# Side-chain requirements of a nanobody against a YbaB/EbfC family protein

The target is a YbaB/EbfC family DNA-binding protein from Actinomycetes: MVDVMGRTPEEFEEMLNAQIAEAERKAAAMNEFVATLESARVTGFDSRREVEVEVNQEGTMTRVSIDDEALEGSTSDLEEAIMEAYSDAGKNMSRFLREQGHRQFGGGDSAMGEFVDQISSRLEQLGR

The starting binder is a 112-residue nanobody (VHH): EVQLVESGGGLVQAGGSLRLSCVASGITDSSYYMAWYRQPPGNERDWVATIMRLGTFYADSVKGRFTVSRDNAKNTLYLQMNSLEPEDTATYYCWDLRRNIWGQGTLVTVSS

Modelled complex:
């Protein structure tokens, strides 16, 4: 007996099992990407490498480190150095996430590619 | 046991609006990675929108028409869908990315 599409029960079961396996594989890859995202920490520096900023995947500053040399300029110079380091950290996180997205999804999953691109693009705008 | 339950789907005419809800049941810490996906009939599941601390993100096909939001006090994720088109017809799923948990879906049918 066949279904509306002309498939035997055996053909339908094989098709369903293949769809389930594919869905589970995509879910596992996304879970690994999210785990990587949640634990990711990257740093950035100003052009003089006197200020270091660490960010997480949401763009939150999780640490700031300022060398004594950075204190020898004006407060305006220090403010600029912090924003530069923050922007650099955002770009570094964006690059990291694009690399992880390529590794996990292979570039063949356009919906996941759009998601990764949009997150990465937002992180590239940090510190503007 | 944590479960996601979608609601708010139904039949609507083109140009209409619907608001979908996704309620997380059970004990939950605040999840900042929630998403909406949709599966059109006979097609693969497509990304619709994601909400996280960094902001909200949308597939190009729904930008300007759909808005994702969250009520943390109610552990509820919303999808406001405006200017609906027949191509928006799909089963809509919410997804908690950290826990890798999907809801069972709510059907949206947009008639021309």
């Amino acid at each position: 007996m066949v279904d509306v599409m002309g498939r035997t029960p055996e053909e339908f079961e094989e098709m369903l099992n293949a769809q389930i396996a594919e869905a589970e594989r995509k879910a596992a890859a996304m879970n690994e990407f999210v785990a990587t995202l949640e634990s990711a920490r990257v740093t950035g520096f100003d052009s003089r490498r006197e200020v270091e900023v660490e960010v997480n995947q949401e763009g939150t500053m999780t640490r700031v480190s300022i060398d004594d040399e950075a204190l020898e300029g004006s407060t305006s110079d220090l403010e600029e150095a912090i924003m530069e380091a923050y922007s650099d950290a955002g770009k570094n996180m964006s690059r990291f996430l694009r690399e992880q997205g390529h590794r996990q999804f292979g570039g063949g999953d356009s919906a996941m590619g759009e998601f990764v691109d949009q997150i990465s693009s937002r992180l590239e705008q940090l510190g503007r | 046991e944590v479960q996601l339950v979608e609601s708010g789907g139904g039949l609507v005419q083109a140009g209409g609006s619907l608001r979908l809800s996704c309620v997380a049941s059970g004990i939950t810490d605040s999840s900042y990675y929630m998403a909406w996906y949709r599966q059109p009939p006979g097609n693969e599941r497509d990304w619709v929108a994601t909400i996280m601390r960094l902001g909200t993100f949308y597939a190009d096909s729904v930008k300007g028409r759909f808005t994702v939001s969250r009520d943390n006090a109610k552990n509820t994720l919303y999808l406001q869908m405006n200017s609906l088109e027949p191509e928006d017809t799909a089963t809509y799923y919410c997804w908690d990315l950290r826990r890798n948990i999907w809801g069972q879906g709510t059907l949206v049918t947009v008639s021309s």

Residues are numbered sequentially along each chain, without an antibody numbering scheme. All structures and binding effects described here come from computation rather than measurement.

The target site is mostly helical. One stretch presents K26, M30, N31, V34, L37 and E38, another runs from A111 to L123, and a loop contributes Q57 and E58.

In the starting model, the binder's CDR2 lays M52, L54 and F57 against the region around target I119 and R122, while framework W47 covers target F115 and its neighbours. Y33 in CDR1 reaches target L37, E38 and Q57, and CDR3 follows the target from M30 to E38. Binder E44, R53 and R98 form salt bridges with target K26, E58 and E38, respectively. Each design is made from and compared with the current lead, initially this nanobody.

## 1. Y33->F and L54->Y

Binder Y33 rests against target L37, E38 and Q57 and hydrogen-bonds to Q57. Binder L54 contacts target E58, R122 and L123, with a backbone hydrogen bond to R122. For Y33->F with L54->Y, the predicted binding verdict is unfavorable.

The model cannot place this variant reliably. Either removing a hydroxyl at 33 or adding a bulky ring at 54 could be responsible.

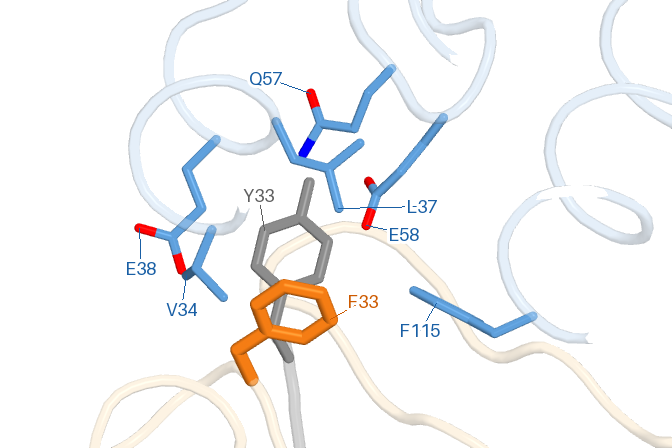
Y33->F near target L37, E38 and Q57, with the old side chain in gray, the new one in orange and target residues in blue. Here and below, any dashes link polar atoms that lie close in one sampled model; a bond that most other predictions lack is treated as absent in the text.

## 2. Y32->F and L54->F

Binder Y32, in CDR1, has no lasting target contact, whereas L54 lies among target E58, R122 and L123. The binder with Y32->F and L54->F is expected to bind less avidly than the current lead.

No dependable pose emerges. Since only L54 engages the target, a poor fit of the ring in place of branched leucine is the likelier cause, though the edits are not separated.

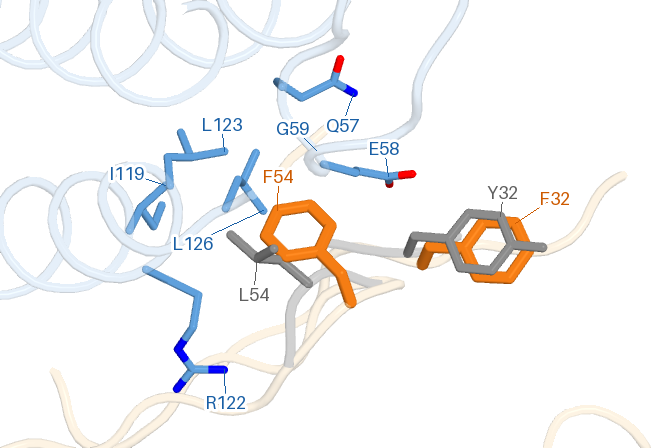
L54->F and Y32->F, overlaid on the earlier pose near target E58, I119, R122 and L123.

## 3. L54->R and W95->F

L54->R puts a charge on the binder residue beside target R122 and L123, and W95->F shrinks the CDR3 ring that touches target M30. This variant is computed to be destabilizing for binding.

Its placement is again uncertain. Arginine might be repelled by target R122, but the simpler inference across these designs is that leucine's shape suits the site. A cost from W95->F remains possible.

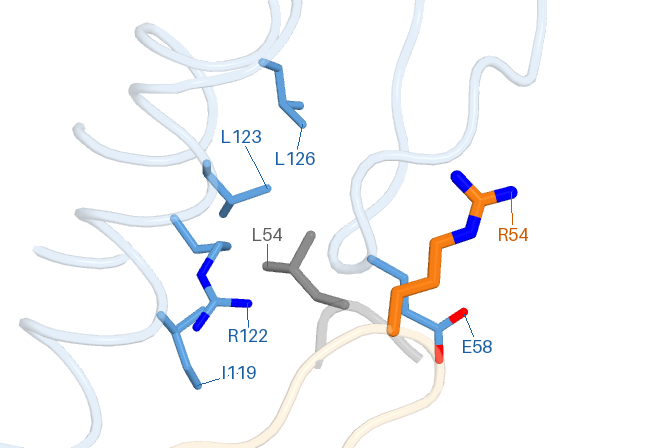
L54->R, overlaid on the earlier pose beside target E58, R122 and L123.

## 4. W95->Q and R98->S

In the binder's CDR3, W95 leans on target M30 and R98 forms a salt bridge with target E38. In terms of predicted binding, W95->Q with R98->S is an improvement over the current lead, and both edits are carried forward.

Q95 only grazes target V34, as S98 does target E38. Binder T56 also loses its backbone hydrogen bond to target R122, and binder N100 its packing on target N31. These thinner contacts do not explain the gain.

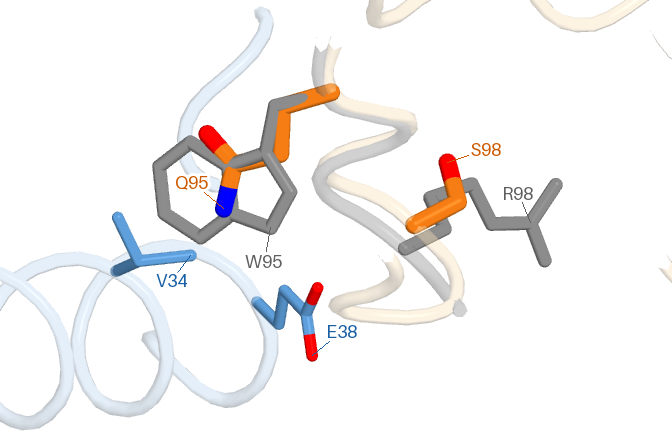
R98->S and W95->Q near target V34 and E38, with the old binder overlaid on the new pose.

## 5. Y33->F and A59->S

Binder Y33 now sits against target Q57 and E58, while A59 in CDR2 brushes target A111 and E114. For Y33->F with A59->S, the computed verdict on binding is unfavorable.

S59 keeps the same marginal contacts, but F33 leaves the polar loop for target L37, and binder W102 loses contact with target M30. This suggests that a polar tip helps position 33 engage the loop, although A59->S may contribute.

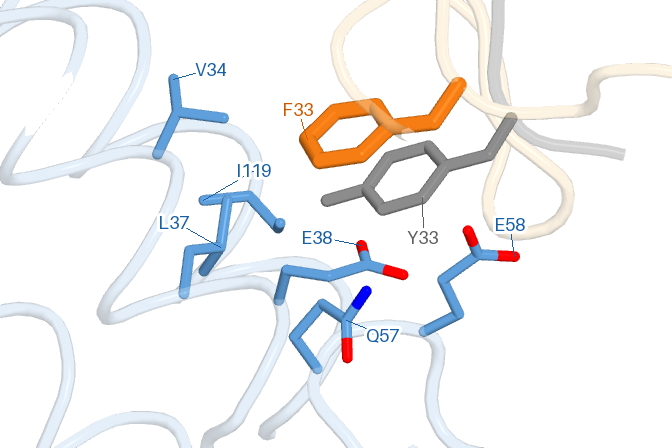
Y33->F among target L37, E38, Q57 and E58.

## 6. D96->H

Binder D96, in CDR3, makes no persistent contact with the target. The binder with D96->H is predicted to bind far more avidly than the current lead, and it becomes the new lead.

H96 makes no persistent contact either. Elsewhere, binder R53 gains a backbone hydrogen bond to target E58, and Y33 leaves target Q57. The effect therefore appears indirect: removing a negative charge may ease the approach to acidic target E38 and E58, or histidine may alter the conformation of CDR3.

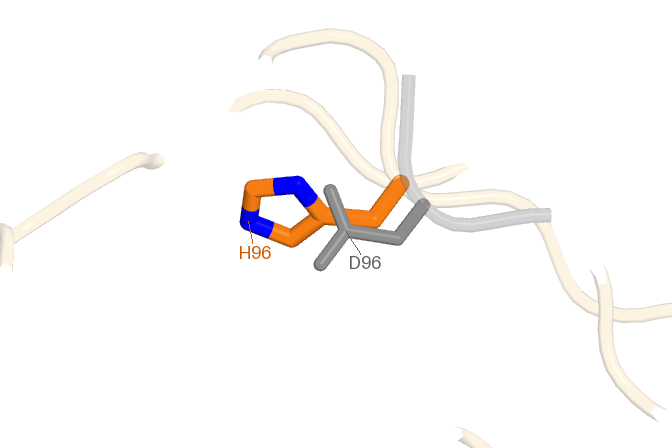
D96->H, with no target residue near enough to be drawn.

## 7. F57->L

Binder F57, in CDR2, lies across target Q118, I119 and R122. The F57->L variant is modelled as strongly destabilizing for binding.

It has no well-defined pose. Leucine is still hydrophobic, so this helical surface probably needs the breadth and flatness of the ring.

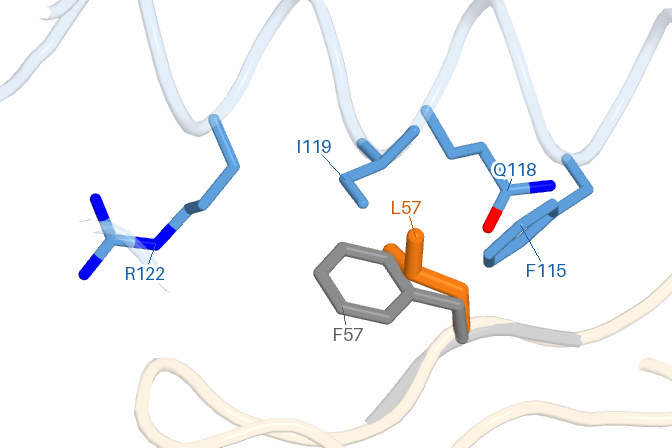
F57->L, overlaid on the earlier pose against target F115, Q118, I119 and R122.

## 8. Y32->K and L97->N

Binder Y32 skims target E58, and L97 in CDR3 covers target V34, L37 and E38. In terms of expected binding, Y32->K with L97->N is a step backward from the current lead.

K32 gains a backbone hydrogen bond to target E58. N97 touches and hydrogen-bonds to target E38 but gives up V34 and L37. The new bonds, which must compete with water, probably fail to repay the lost nonpolar packing.

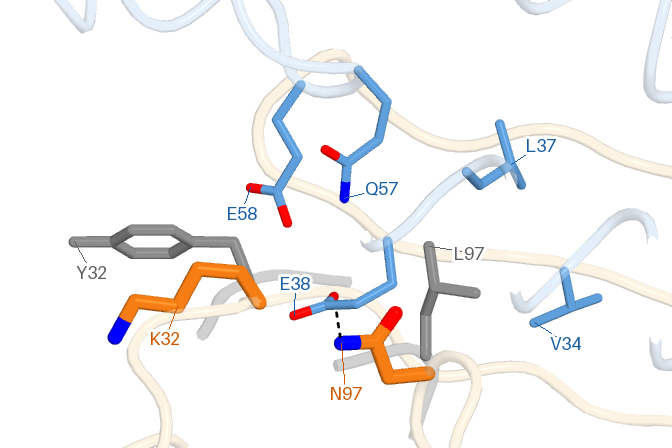
L97->N and Y32->K with target V34, L37, E38 and E58.

## 9. G55->V

Binder G55 follows L54 in CDR2 and has no stable target contact. For G55->V, the modelled binding verdict is unfavorable.

V55 meets target E58 and R122, with a backbone hydrogen bond to E58, and the pose shifts. Binder W47 and D60 gain contacts with target Q118, and L54 a backbone hydrogen bond to target E58. However, binder Y37 stops packing on target M30 and M112, as does binder E44 on target K26. Making room for valine seems to cost more at the framework than it gains nearby.

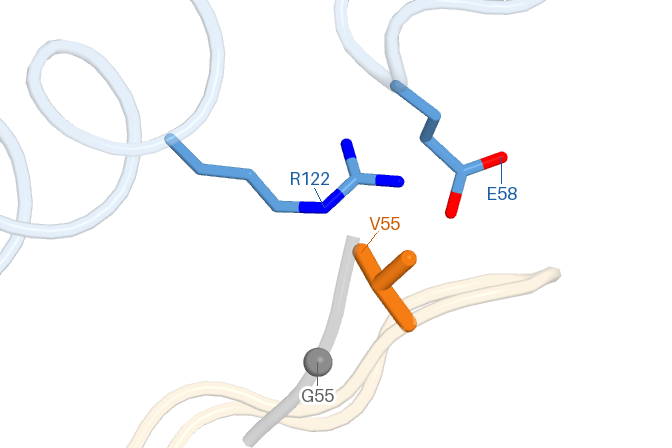
G55->V beside target E58 and R122.

## 10. Y33->L and L54->N

Binder Y33 now touches target L37, E58 and F115. Binder L54 contacts target E58, I119, R122 and L123 and retains its backbone hydrogen bond to R122. With Y33->L and L54->N, the binder is expected to bind far less avidly than the current lead.

The model finds no convincing arrangement. Asparagine is close to leucine in size but polar, which plausibly suits target I119 and L123 poorly. Losing the ring and hydroxyl at 33 may add to the cost.

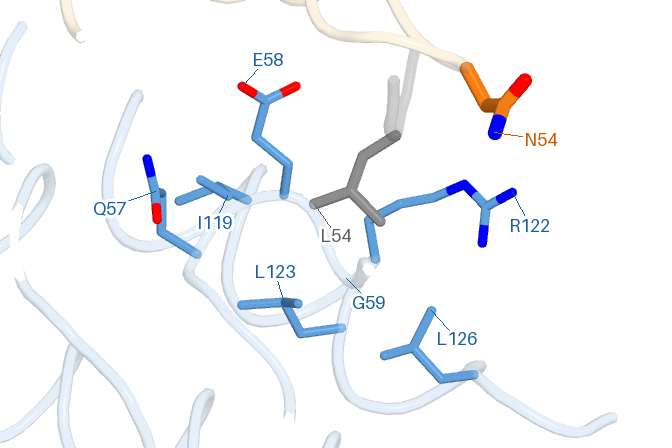
L54->N, overlaid on the earlier pose near target E58, I119, R122 and L123.

## 11. Y32->H and Y33->R

Binder Y32 makes glancing contact with target E58, and Y33 rests on target L37, E58 and F115. The variant with Y32->H and Y33->R is predicted to be stabilizing for binding, and both edits are kept.

R33 lies against target E38, Q57 and E58 and forms salt bridges with both glutamates, while binder L54 gains a backbone hydrogen bond to E58. H32 has no regular contact. The long cationic side chain spanning the acids is the likely source of the gain, although it is not tested alone.

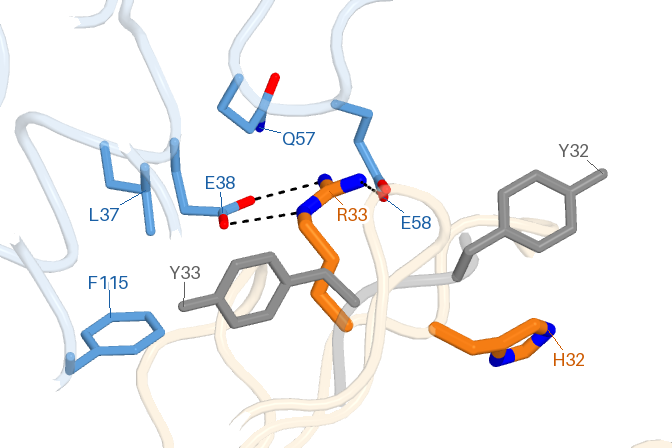
Y33->R and Y32->H with target E38, Q57 and E58.

## 12. G55->V and L97->S

Binder G55 now just reaches target R122, and L97 sits on target V34 and E38. In terms of computed binding, G55->V with L97->S is a large step backward from the current lead.

No reliable pose is obtained. Valine may crowd CDR2, while the small, polar serine may leave target V34 uncovered.

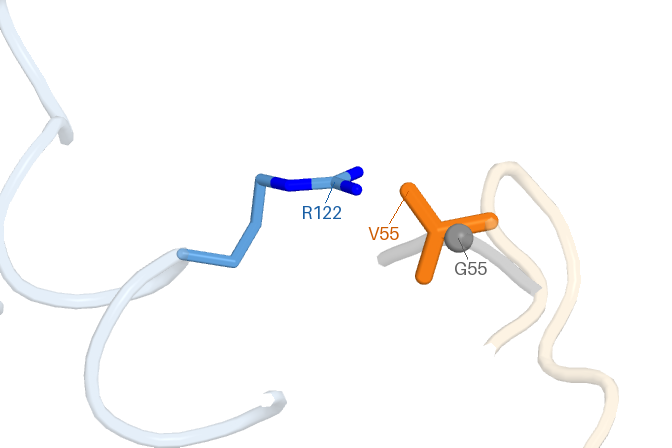
G55->V, overlaid on the earlier pose next to target R122.

## 13. F57->L and L97->S

Binder F57 spans target F115, Q118, I119 and R122, and L97 contacts target V34 and E38. For F57->L with L97->S, the predicted verdict is strongly unfavorable.

The complex is poorly defined. Both edits remove nonpolar surface, but F57->L was already very costly alone in an earlier lead, so the share due to serine is unknown.

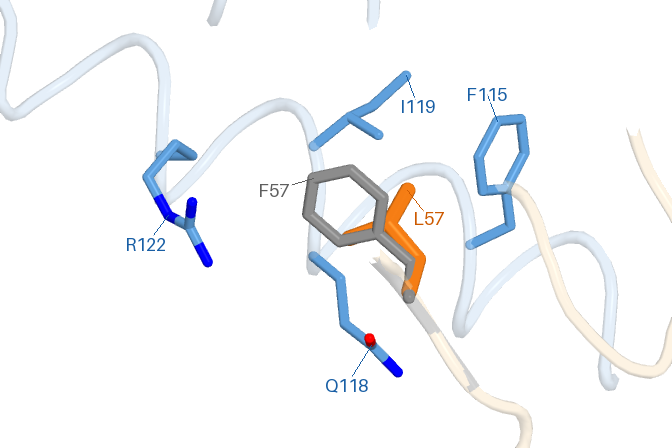
F57->L, overlaid on the earlier pose by target F115, Q118, I119 and R122.

## 14. G55->V

This design changes only binder G55, at the edge of target R122, in a lead that now carries H32 and R33. The binder with G55->V is predicted to bind far less avidly than the current lead.

Unlike design 9, it yields no trustworthy pose, so valine alone could account for the loss in design 12. Glycine probably allows a close approach or a backbone turn that a branched side chain cannot.

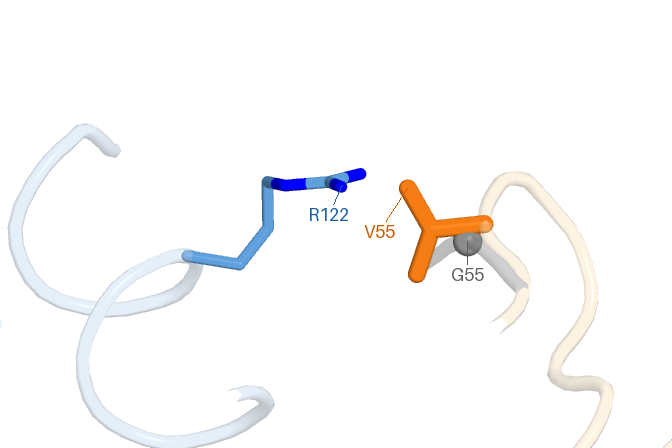
G55->V and target R122, with the variant overlaid on the earlier pose.

## 15. F57->G

F57->G removes the binder side chain that covers target F115, Q118, I119 and R122. This variant is computed to be strongly destabilizing for binding.

The binder adopts a different pose, in which G57 merely brushes target F45, outside the original site. Together with design 7, this suggests that the ring anchors the binding orientation.

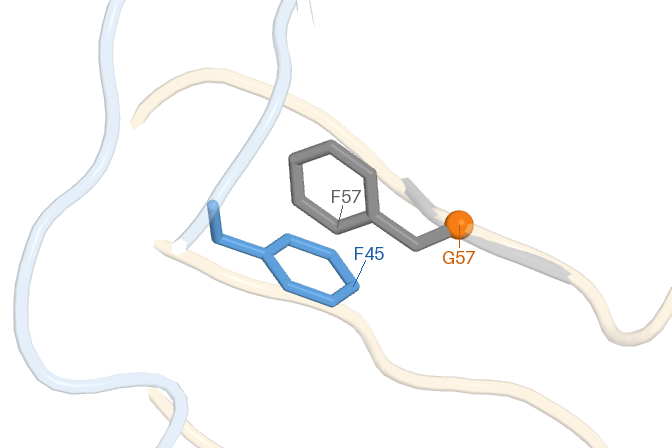
F57->G near target F45, with the old binder overlaid on the new pose.

## 16. R33->M and S98->H

Binder R33 bridges target E38 and E58 and touches Q57, while S98 scarcely reaches target E38. In terms of predicted binding, R33->M with S98->H is a step backward from the current lead.

M33 lies against target L37, Q57 and E58 but cannot form salt bridges. H98 contacts and hydrogen-bonds to target E38, which apparently does not replace the lost charge pairing.

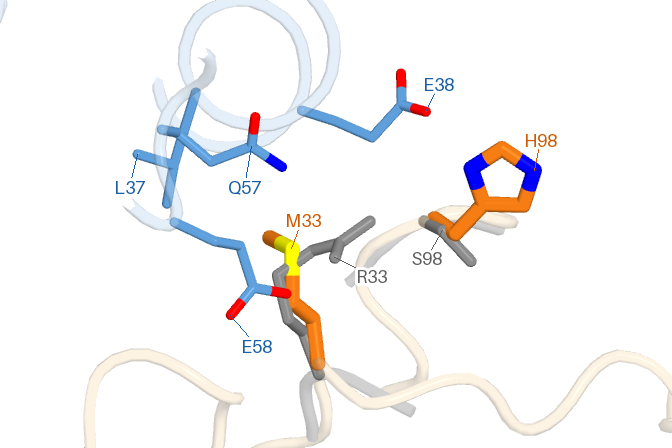
R33->M and S98->H with target L37, E38, Q57 and E58.

## The final design and what the target favors

The best design overall is design 11, which carries Y32->H, Y33->R, W95->Q, D96->H and R98->S: EVQLVESGGGLVQAGGSLRLSCVASGITDSSHRMAWYRQPPGNERDWVATIMRLGTFYADSVKGRFTVSRDNAKNTLYLQMNSLEPEDTATYYCQHLSRNIWGQGTLVTVSS

It is predicted to bind far better than the starting nanobody, and its interface is modelled with confidence.

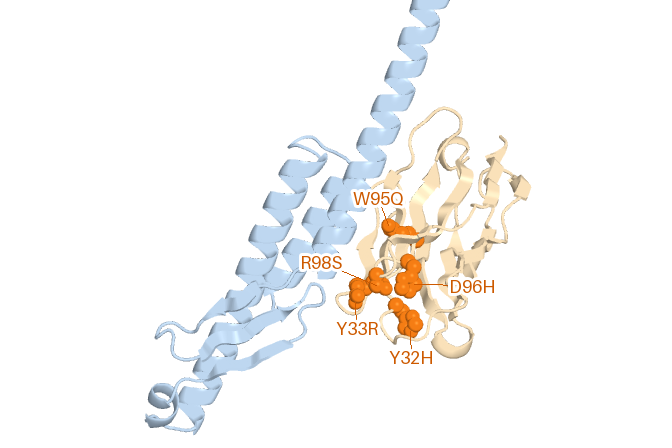
The final complex, with the target in pale blue, the binder in pale orange and side chains that differ from the start as orange spheres.

The predictions favor a hydrophobic CDR2 against the target helix from F115 to L123. The clearest requirements are an aromatic ring at binder position 57 and glycine rather than valine at 55. Leucine appears preferred at binder 54, and at 97 against target V34, although both were only changed alongside other edits. Binder framework residues Y37, E44 and W47 extend the interface to target M30, K26 and F115, respectively, but were not varied.

Toward target E38 and E58, the predictions favor arginine at binder position 33. They also strongly favor histidine over aspartate at 96, despite its lack of direct contact, and prefer the smaller Q95 and S98 as a pair. They argue against nonpolar replacements at 33, smaller side chains at 57, added bulk at 55, and trading the leucines' packing for polar groups.